Designing an antibody against PRTRC system protein C

An aspartate at the end of a short glutamate-glycine-aspartate stretch marked the site that this antibody Fv faced on PRTRC system protein C, from Bacteroidota. Nearby lay a methionine and a second stretch rich in lysine and arginine.

Target: MAFQVKGAKRKFIIVKDNKKENIELKDPHPNMSHQEVINHYSSQYPELTTANIDGPNMEGDVAVYKFTTVLGTKG

Starting design: VH: EVQLVESGGGLVQPGGSLRLSCAASGYTFSYYLSHWVRQAPGKGLEWIGGILPIYGVIIFSPKFKGRFTISADTSKNTAYLQMNSLRAEDTAVYYCARFRSEDEDSYWGQGTLVTVSS VL: DIQMTQSPSSLSASVGDRVTITCRASSSDDKIKVHWYQQKPGKAPKLLIYSTSNLASGVPSRFSGSRSGTDFTLTISSLQPEDFATYYCQQLYKGHTFGQGTKVEIK

Co-folded model of the target and the binder:
Amino acid sequence: MAFQVKGAKRKFIIVKDNKKENIELKDPHPNMSHQEVINHYSSQYPELTTANIDGPNMEGDVAVYKFTTVLGTKG
Amino acid sequence: EVQLVESGGGLVQPGGSLRLSCAASGYTFSYYLSHWVRQAPGKGLEWIGGILPIYGVIIFSPKFKGRFTISADTSKNTAYLQMNSLRAEDTAVYYCARFRSEDEDSYWGQGTLVTVSS
Amino acid sequence: DIQMTQSPSSLSASVGDRVTITCRASSSDDKIKVHWYQQKPGKAPKLLIYSTSNLASGVPSRFSGSRSGTDFTLTISSLQPEDFATYYCQQLYKGHTFGQGTKVEIK
Repeated sequence: MAFQVKGAKRKFIIVKDNKKENIELKDPHPNMSHQEVINHYSSQYPELTTANIDGPNMEGDVAVYKFTTVLGTKG
Repeated sequence: EVQLVESGGGLVQPGGSLRLSCAASGYTFSYYLSHWVRQAPGKGLEWIGGILPIYGVIIFSPKFKGRFTISADTSKNTAYLQMNSLRAEDTAVYYCARFRSEDEDSYWGQGTLVTVSS
Repeated sequence: DIQMTQSPSSLSASVGDRVTITCRASSSDDKIKVHWYQQKPGKAPKLLIYSTSNLASGVPSRFSGSRSGTDFTLTISSLQPEDFATYYCQQLYKGHTFGQGTKVEIK
């Protein structure tokens, strides 16, 4: 895209339990913090409101955030 | 032209703190990762971490997380490395750099020497 | 992060020799990209090869890079007097990890 940052990118992933495919979230705006990104998507993905954040971790020139959700309660 | 200039190096006692600066010019600073790399005397290169200011992204090698912090002031086109609880093994030349995995971008400052000694 | 084990740590060679330096990655992931740098005393590293096999602008064609499995190789086809330096690999897929370096010395 003509408006993409040239140096590096970030990527947001909801990590699913078991065999479900992970969900990649589009970066909604370069000025949003990763917490603001969570808030942006929380109505569509309510599980994000309690997600753990793993990242950012570099994969090439991409800073990857993984949001890990808990579907059940463990002691 | 792209330029990176480190400053803030010097002699510091063990347990002390020091802040290094990397002044960038010739490009849109906030759009690129600014990396910190160090090299102890007679030793190899060691990646410390970096900052991507437009997203507020800070990344670290696991070895350095905790004692070192990275920040930037986009109004000054400057990245910072804050080093705390310094030890003799932190004695090194510290470089700031802009590099990418997929192309030949490779811009390095001249380095700034940090000496941690009684 | 992916670790790079670089060998040899040093070598002695004569002008005109073919020199081969290897970095072995701790992972076989096909997405691993490796840069090769030359460093002379008191200077910042200079990029020679980017993304495993691409020659950087202004670098002589006697330098080349390749990959076989987990082994990444820098080759100097005919060593020149200006090539006596220390060489580093850097992987740029998971972390930005450098090899330990190879000092190339005149025999």

Residues are numbered sequentially along each chain, not by an antibody scheme. Every structure and binding effect here came from computation, not measurement.

In the starting model, heavy-chain CDR-H1 and CDR-H2 lay against the target's V5 to R10 stretch and reached P30, P56 and M58. CDR-H3 hydrogen-bonded to target D61, the aspartate above, while light-chain CDR-L3 met target E59 and G60. Each trial mutated the baseline, meaning the best design up to that point.

Trial 1. For heavy-chain L52→F, V57→Y and S101→F together, predicted affinity went down. Those residues had respectively rested on target A8, rested on P56 and hydrogen-bonded to D61. The variant could not be placed reliably, so crowding by the new rings and loss of the serine hydroxyl were only possible explanations.

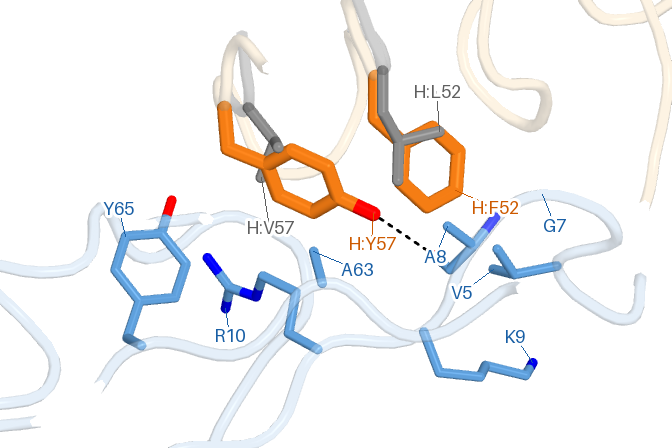
Heavy-chain V57→Y and L52→F near target A8, R10 and Y65, with old side chains gray, new ones orange and target residues blue. Dashes in these pictures mark polar contacts in a single prediction; a bond that most other predictions lack is treated as absent in the text.

Trial 2. With heavy-chain Y55→L and light-chain Y93→I, predicted association seemed to hold. The pose shifted, and heavy-chain L55 kept the tyrosine's contact with target R10 but not with V5 or P30. Light-chain I93 let go of target E59 while retaining the backbone hydrogen bond to G60, which needs no particular side chain. A new backbone bond between heavy-chain Y31 and target A8 may have offset the losses. The baseline stayed.

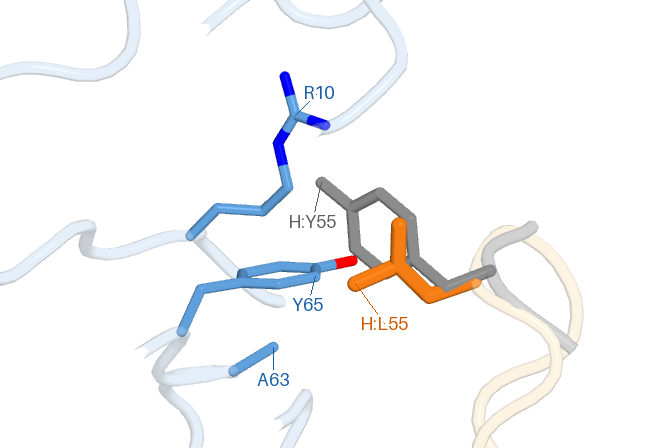
Heavy-chain Y55→L near target R10, A63 and Y65, with the old binder laid onto the new pose.

Trial 3. When introduced alone, heavy-chain Y55→R impaired predicted binding. The tyrosine had lain against target V5, R10 and P30, and the arginine variant gave no dependable structure. A positive charge beside target R10 may have been awkward in this setting, though no modelled contact could confirm it.

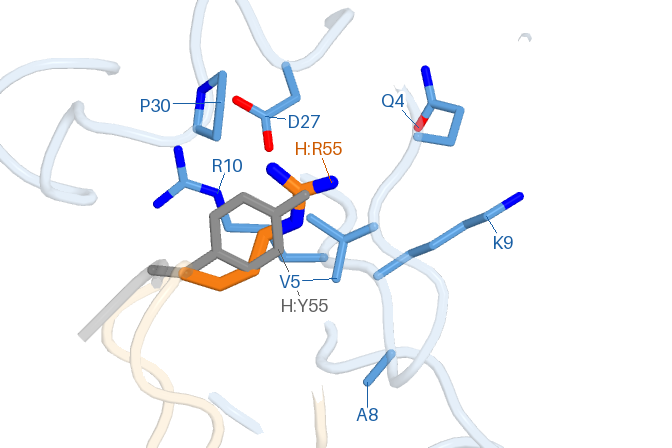
Heavy-chain Y55→R near target V5, R10 and P30, with the variant laid onto the earlier design's pose.

Trial 4. The effect of light-chain H96→F on predicted binding was favorable. This CDR-L3 histidine had only grazed target M58 and G60, whereas phenylalanine settled against G60. Glycine leaves its backbone exposed, and a flat, nonpolar ring plausibly covered it better. Although heavy-chain Y55 lost touch with target V5, this became the baseline.

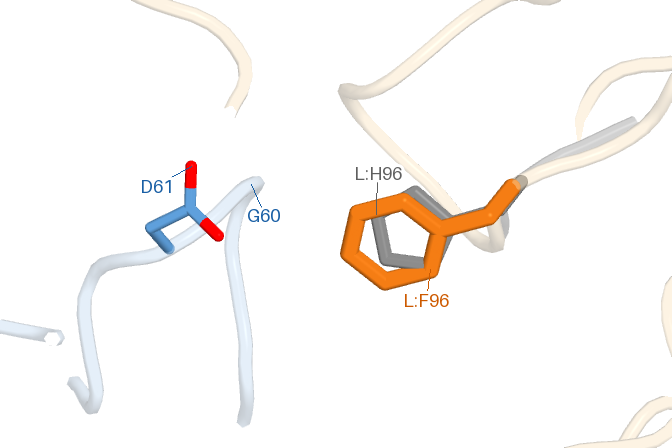
Light-chain H96→F beside target G60 and D61, with the old binder laid onto the new pose.

Trial 5. For heavy-chain R100→I with light-chain K31→Y and F96→S, predicted affinity fell sharply. Heavy-chain R100 had bonded to the backbone of target K6 and leaned on D61, light-chain K31 had brushed target E59, and light-chain F96 had covered G60. No trustworthy pose emerged. Removing that ring and positive charges near the acidic stretch could each have contributed.

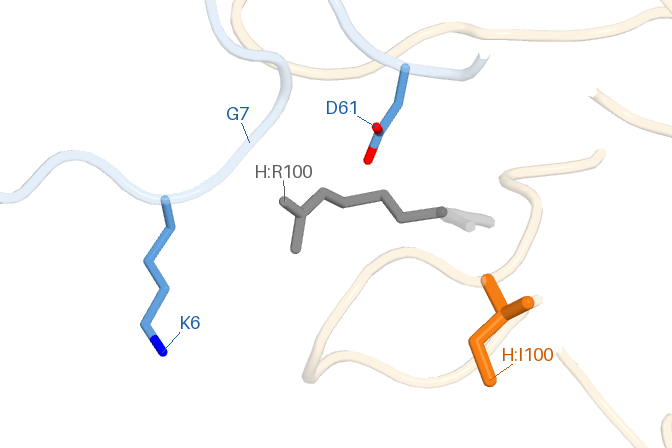
Heavy-chain R100→I near target K6, G7 and D61.

Trial 6. With heavy-chain E102→D, modelled association appeared unchanged. The CDR-H3 glutamate had scarcely reached target D61, and the shorter aspartate sat close to that like charge. Neither offered an evident attraction, and the mutation was not kept.

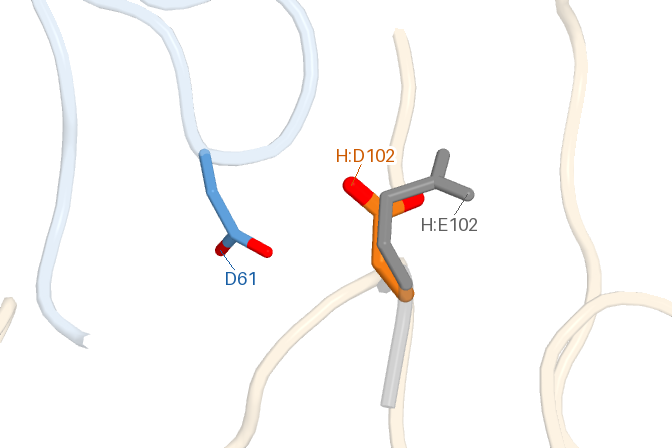
Heavy-chain E102→D beside target D61.

Trial 7. Introducing heavy-chain R100→S had little effect on predicted binding. Serine gave up the arginine's contacts with target K6 but hydrogen-bonded to D61, while heavy-chain Y32 also lost contact with K6. It looked like an even trade, suggesting that this position did not need a long, charged side chain. The baseline stood.

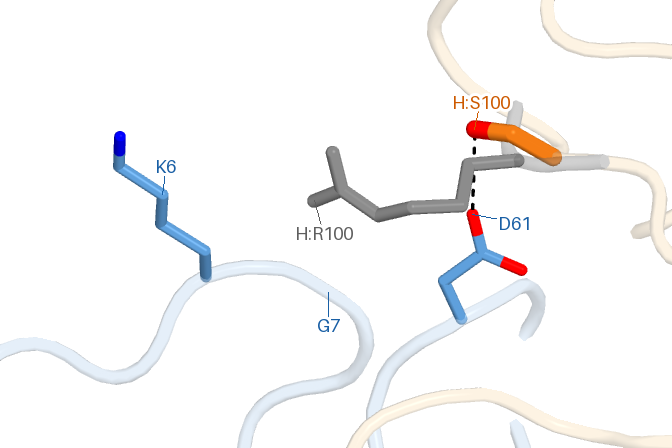
Heavy-chain R100→S near target K6, G7 and D61.

Trial 8. The predicted effect of heavy-chain L33→Y was detrimental. Both side chains at this CDR-H1 position rested on target M58, but with tyrosine present, heavy-chain R100 no longer lay against target D61. The larger ring may have disturbed its neighbors without adding anything useful.

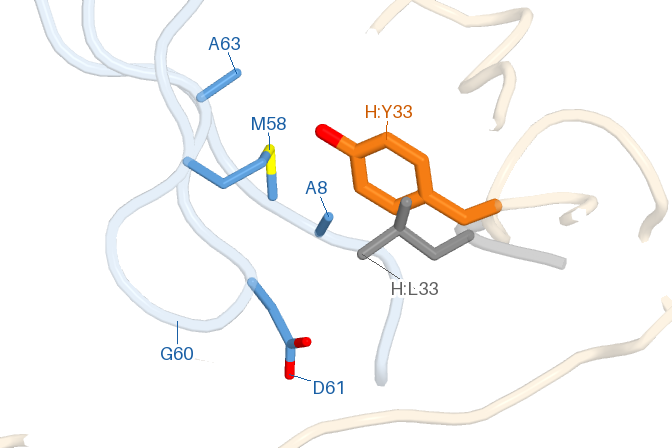
Heavy-chain L33→Y among target A8, M58 and D61.

Trial 9. For heavy-chain Y32→R plus Y55→R, computed affinity dropped steeply. Heavy-chain Y32 had covered target K6 and G7, and Y55 in this baseline hydrogen-bonded to target R10 and the P30 backbone. The variant's placement was uncertain. Bringing more positive charge toward a basic stretch was a plausible cost, but the mutations' shares could not be separated.

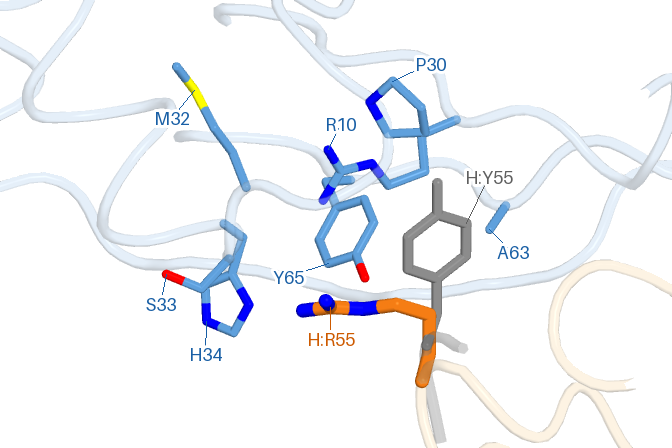
Heavy-chain Y55→R near target R10, P30 and Y65, with the variant laid onto the earlier design's pose.

Trial 10. With heavy-chain Y32→S and Y55→D and light-chain K94→R, predicted association deteriorated badly. The tyrosines had lain against target K6, G7 and R10, and the lysine against E59. With no reliable model of the new contacts, the loss of broad aromatic surfaces was only a candidate cause.

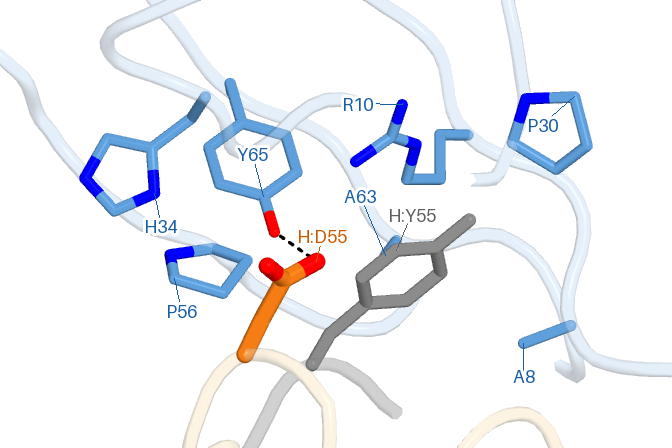
Heavy-chain Y55→D near target R10, P30 and H34.

Trial 11. Introduced by itself, heavy-chain Y55→D weakened predicted binding. Aspartate formed a salt bridge with target R10 and hydrogen-bonded to Y65 and the H34 backbone, giving up the tyrosine's bond to P30. Elsewhere, heavy-chain Y31 reached target P30 and N31, and heavy-chain E102 paired with target K9. However, heavy-chain L33 left target M58 and heavy-chain R100 left target D61. The new charge pairs apparently did not pay for the rearrangement.

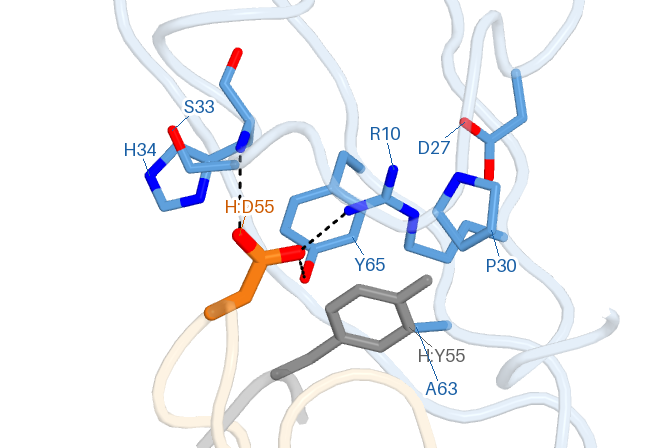
Heavy-chain Y55→D among target R10, H34 and Y65.

Trial 12. The combined effect of heavy-chain Y32→R, L52→V and D105→N on predicted binding was strongly detrimental. The tyrosine had covered target K6 and G7, the leucine had touched A8 and M58, and the aspartate had formed a salt bridge with K6. No pose was convincing. Adding a positive charge and removing a negative one near target K6 may have hurt, as may the shorter valine.

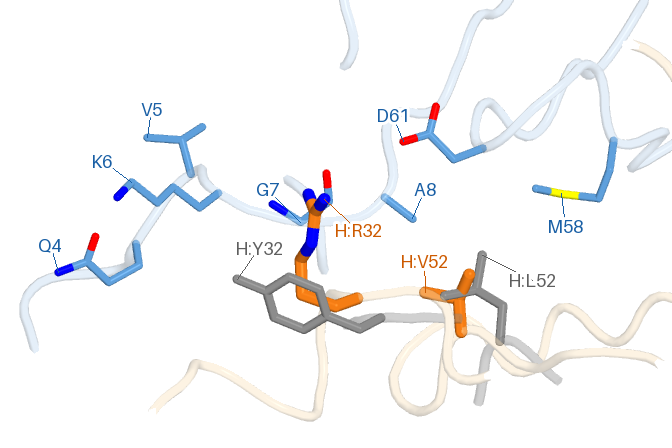
Heavy-chain Y32→R and L52→V near target K6, G7, A8 and M58.

Trial 13. For heavy-chain S101→E, predicted affinity declined. Serine had hydrogen-bonded to target D61 through both backbone and side chain. Glutamate kept the backbone bond but put a carboxylate beside the target's own, probably exchanging an attraction for a repulsion.

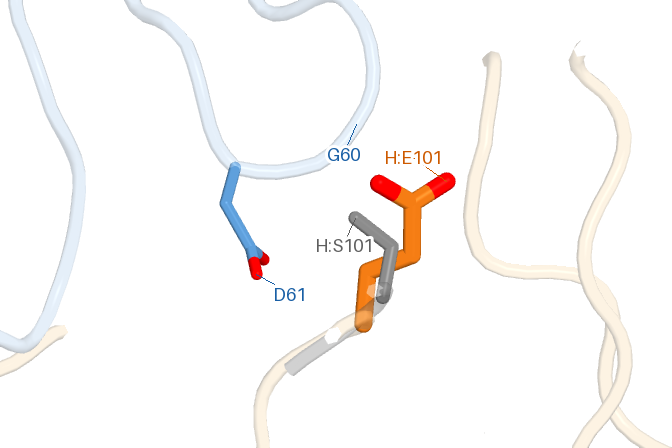
Heavy-chain S101→E beside target G60 and D61.

Trial 14. With heavy-chain I54→L, Y55→R and D103→R, modelled association worsened greatly. The isoleucine had been at the fringe of target P30 and N31, the tyrosine bonded to R10 and P30, and the aspartate just within reach of K6. The complex could not be modelled with confidence. Extra arginines facing target K6 and R10 were a possible, unisolated cause.

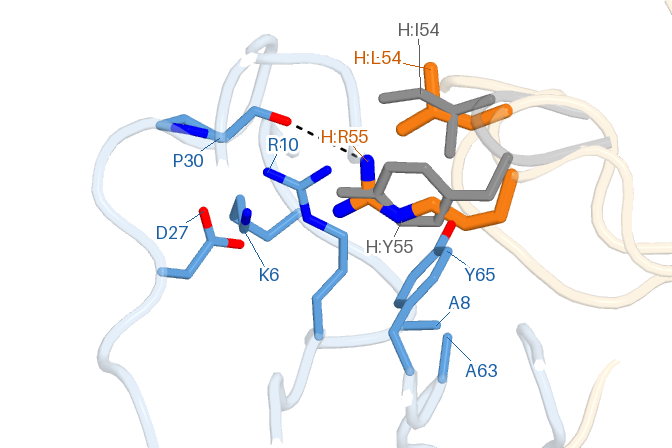
Heavy-chain Y55→R and I54→L near target K6, R10 and P30.

Trial 15. Introduced together, heavy-chain R100→H and E102→D and light-chain L92→I improved predicted binding. Histidine stayed against target D61 and bonded to the backbone of G7 instead of K6, while heavy-chain L33 gained contact with target D61. Heavy-chain D102 had no consistent partner, and light-chain I92, like the leucine, only skimmed target G60. The aspartate had been neutral alone, but no single mutation could be credited. All three entered the baseline.

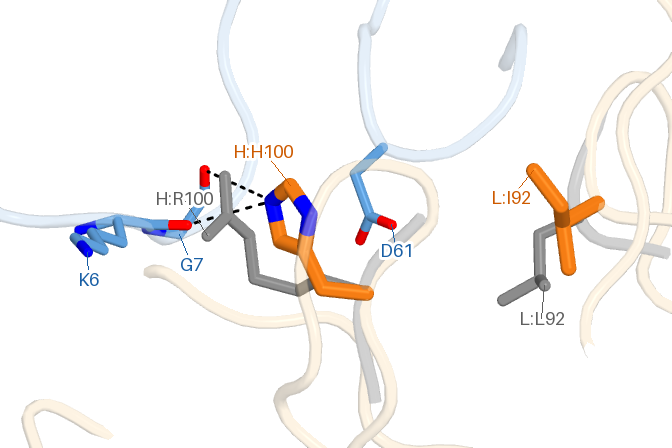
Heavy-chain R100→H and light-chain L92→I near target K6, G7 and D61.

Trial 16. The effect of heavy-chain L52→Q with light-chain F96→L on computed binding was very unfavorable. Glutamine hardly met target G7 and A8, where leucine had rested on A8 and M58. Light-chain L96 lost the ring's hold on target G60 and merely brushed D61. Heavy-chain Y31, L33 and S101 also lost contacts with target A8, M58 and G60 respectively, suggesting a general loosening.

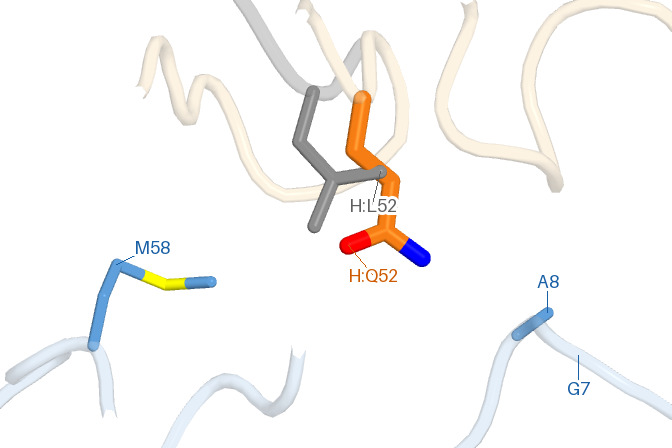
Heavy-chain L52→Q near target G7, A8 and M58.

Trial 17. For heavy-chain Y55→R with H100→S, predicted affinity rose. Like the tyrosine, arginine lay on target R10 and bonded to the P30 backbone. Despite the like charge, it also formed a salt bridge with D27, bonded to the A8 backbone and touched A63. Serine traded the histidine's bond to target G7 for bonds to K9 and D61. Heavy-chain Y31 and Y32 gained contacts around target G7, while heavy-chain L33 lost target M58 and heavy-chain L52 lost target A8. Neither residue had helped alone in earlier baselines, so the gain seemed to depend on their pairing or on the mutations already kept. Both were carried forward.

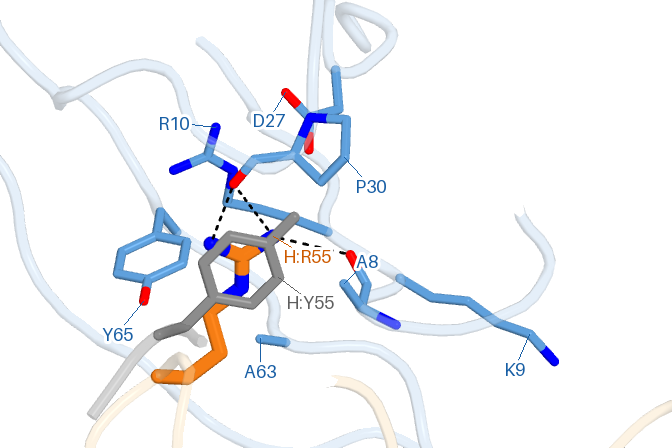
Heavy-chain Y55→R among target A8, R10, D27 and P30.

Trial 18. With heavy-chain D102→M, predicted association deteriorated sharply. In this baseline the aspartate formed a salt bridge with target K9, despite lying near D61. Methionine rested on target K9 and V62 but could not pair with the charge. Heavy-chain S100 also lost its bond to target K9, and heavy-chain L52 its contact with target M58. The acid had probably come to support a wider network.

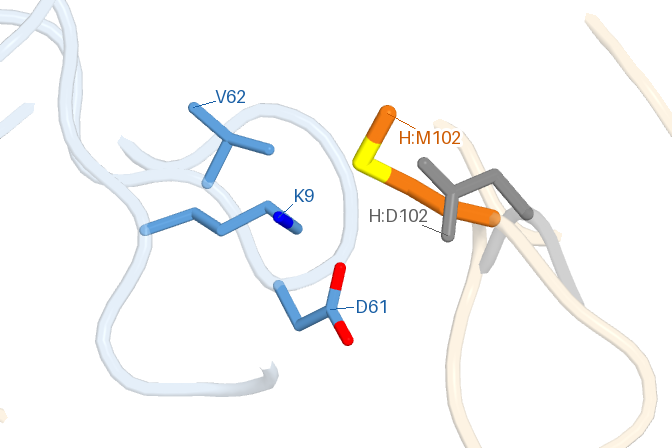
Heavy-chain D102→M near target K9, D61 and V62.

The best design overall came from trial 17. It carried heavy-chain Y55→R, R100→S and E102→D with light-chain L92→I and H96→F. Its predicted binding was far better than the starting design's, and its interface was modelled with confidence.

Final design: VH: EVQLVESGGGLVQPGGSLRLSCAASGYTFSYYLSHWVRQAPGKGLEWIGGILPIRGVIIFSPKFKGRFTISADTSKNTAYLQMNSLRAEDTAVYYCARFSSDDEDSYWGQGTLVTVSS VL: DIQMTQSPSSLSASVGDRVTITCRASSSDDKIKVHWYQQKPGKAPKLLIYSTSNLASGVPSRFSGSRSGTDFTLTISSLQPEDFATYYCQQIYKGFTFGQGTKVEIK

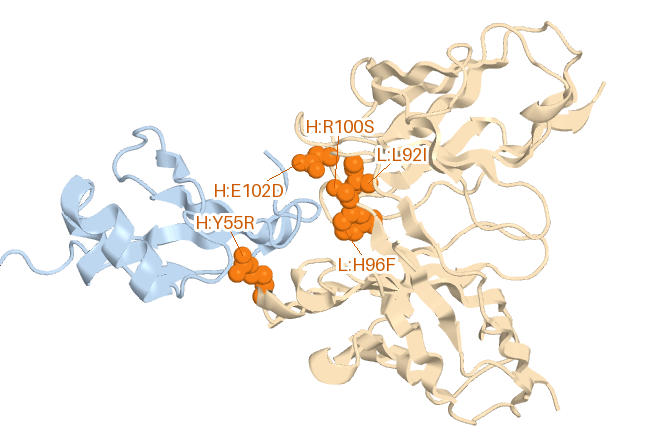
The whole final complex, with the target pale blue, the binder pale orange and side chains that differ from the start as orange spheres.

Around target G60 and D61, the predictions favored an aromatic ring and small hydrogen-bond donors. Light-chain F96 covered G60 and was the only mutation to help on its own, while heavy-chain S100 and S101 bonded to D61. Light-chain K31 and Y93 met the neighboring target E59.

Along the target's basic stretch, the favored design used acids in CDR-H3: heavy-chain D102 for target K9, and heavy-chain D103 and D105 for target K6, though only D102 was tested alone. Heavy-chain Y31 and Y32 lay over target G7, and heavy-chain L52 and V57 supplied medium-sized nonpolar side chains for target M58. Heavy-chain position 55 depended on context, with arginine favored only in a design that also had heavy-chain S100, where it reached target D27 and nearby backbone.

The predictions argued against an acid at heavy-chain 101 or 55, tyrosine at heavy-chain 33, and methionine in place of heavy-chain D102 once it had paired with target K9. Every variant that replaced heavy-chain Y32, heavy-chain L52 or light-chain F96 also fared worse, though always alongside other mutations. Overall, they favored charge pairs that left the close fit around target G60 and D61 intact.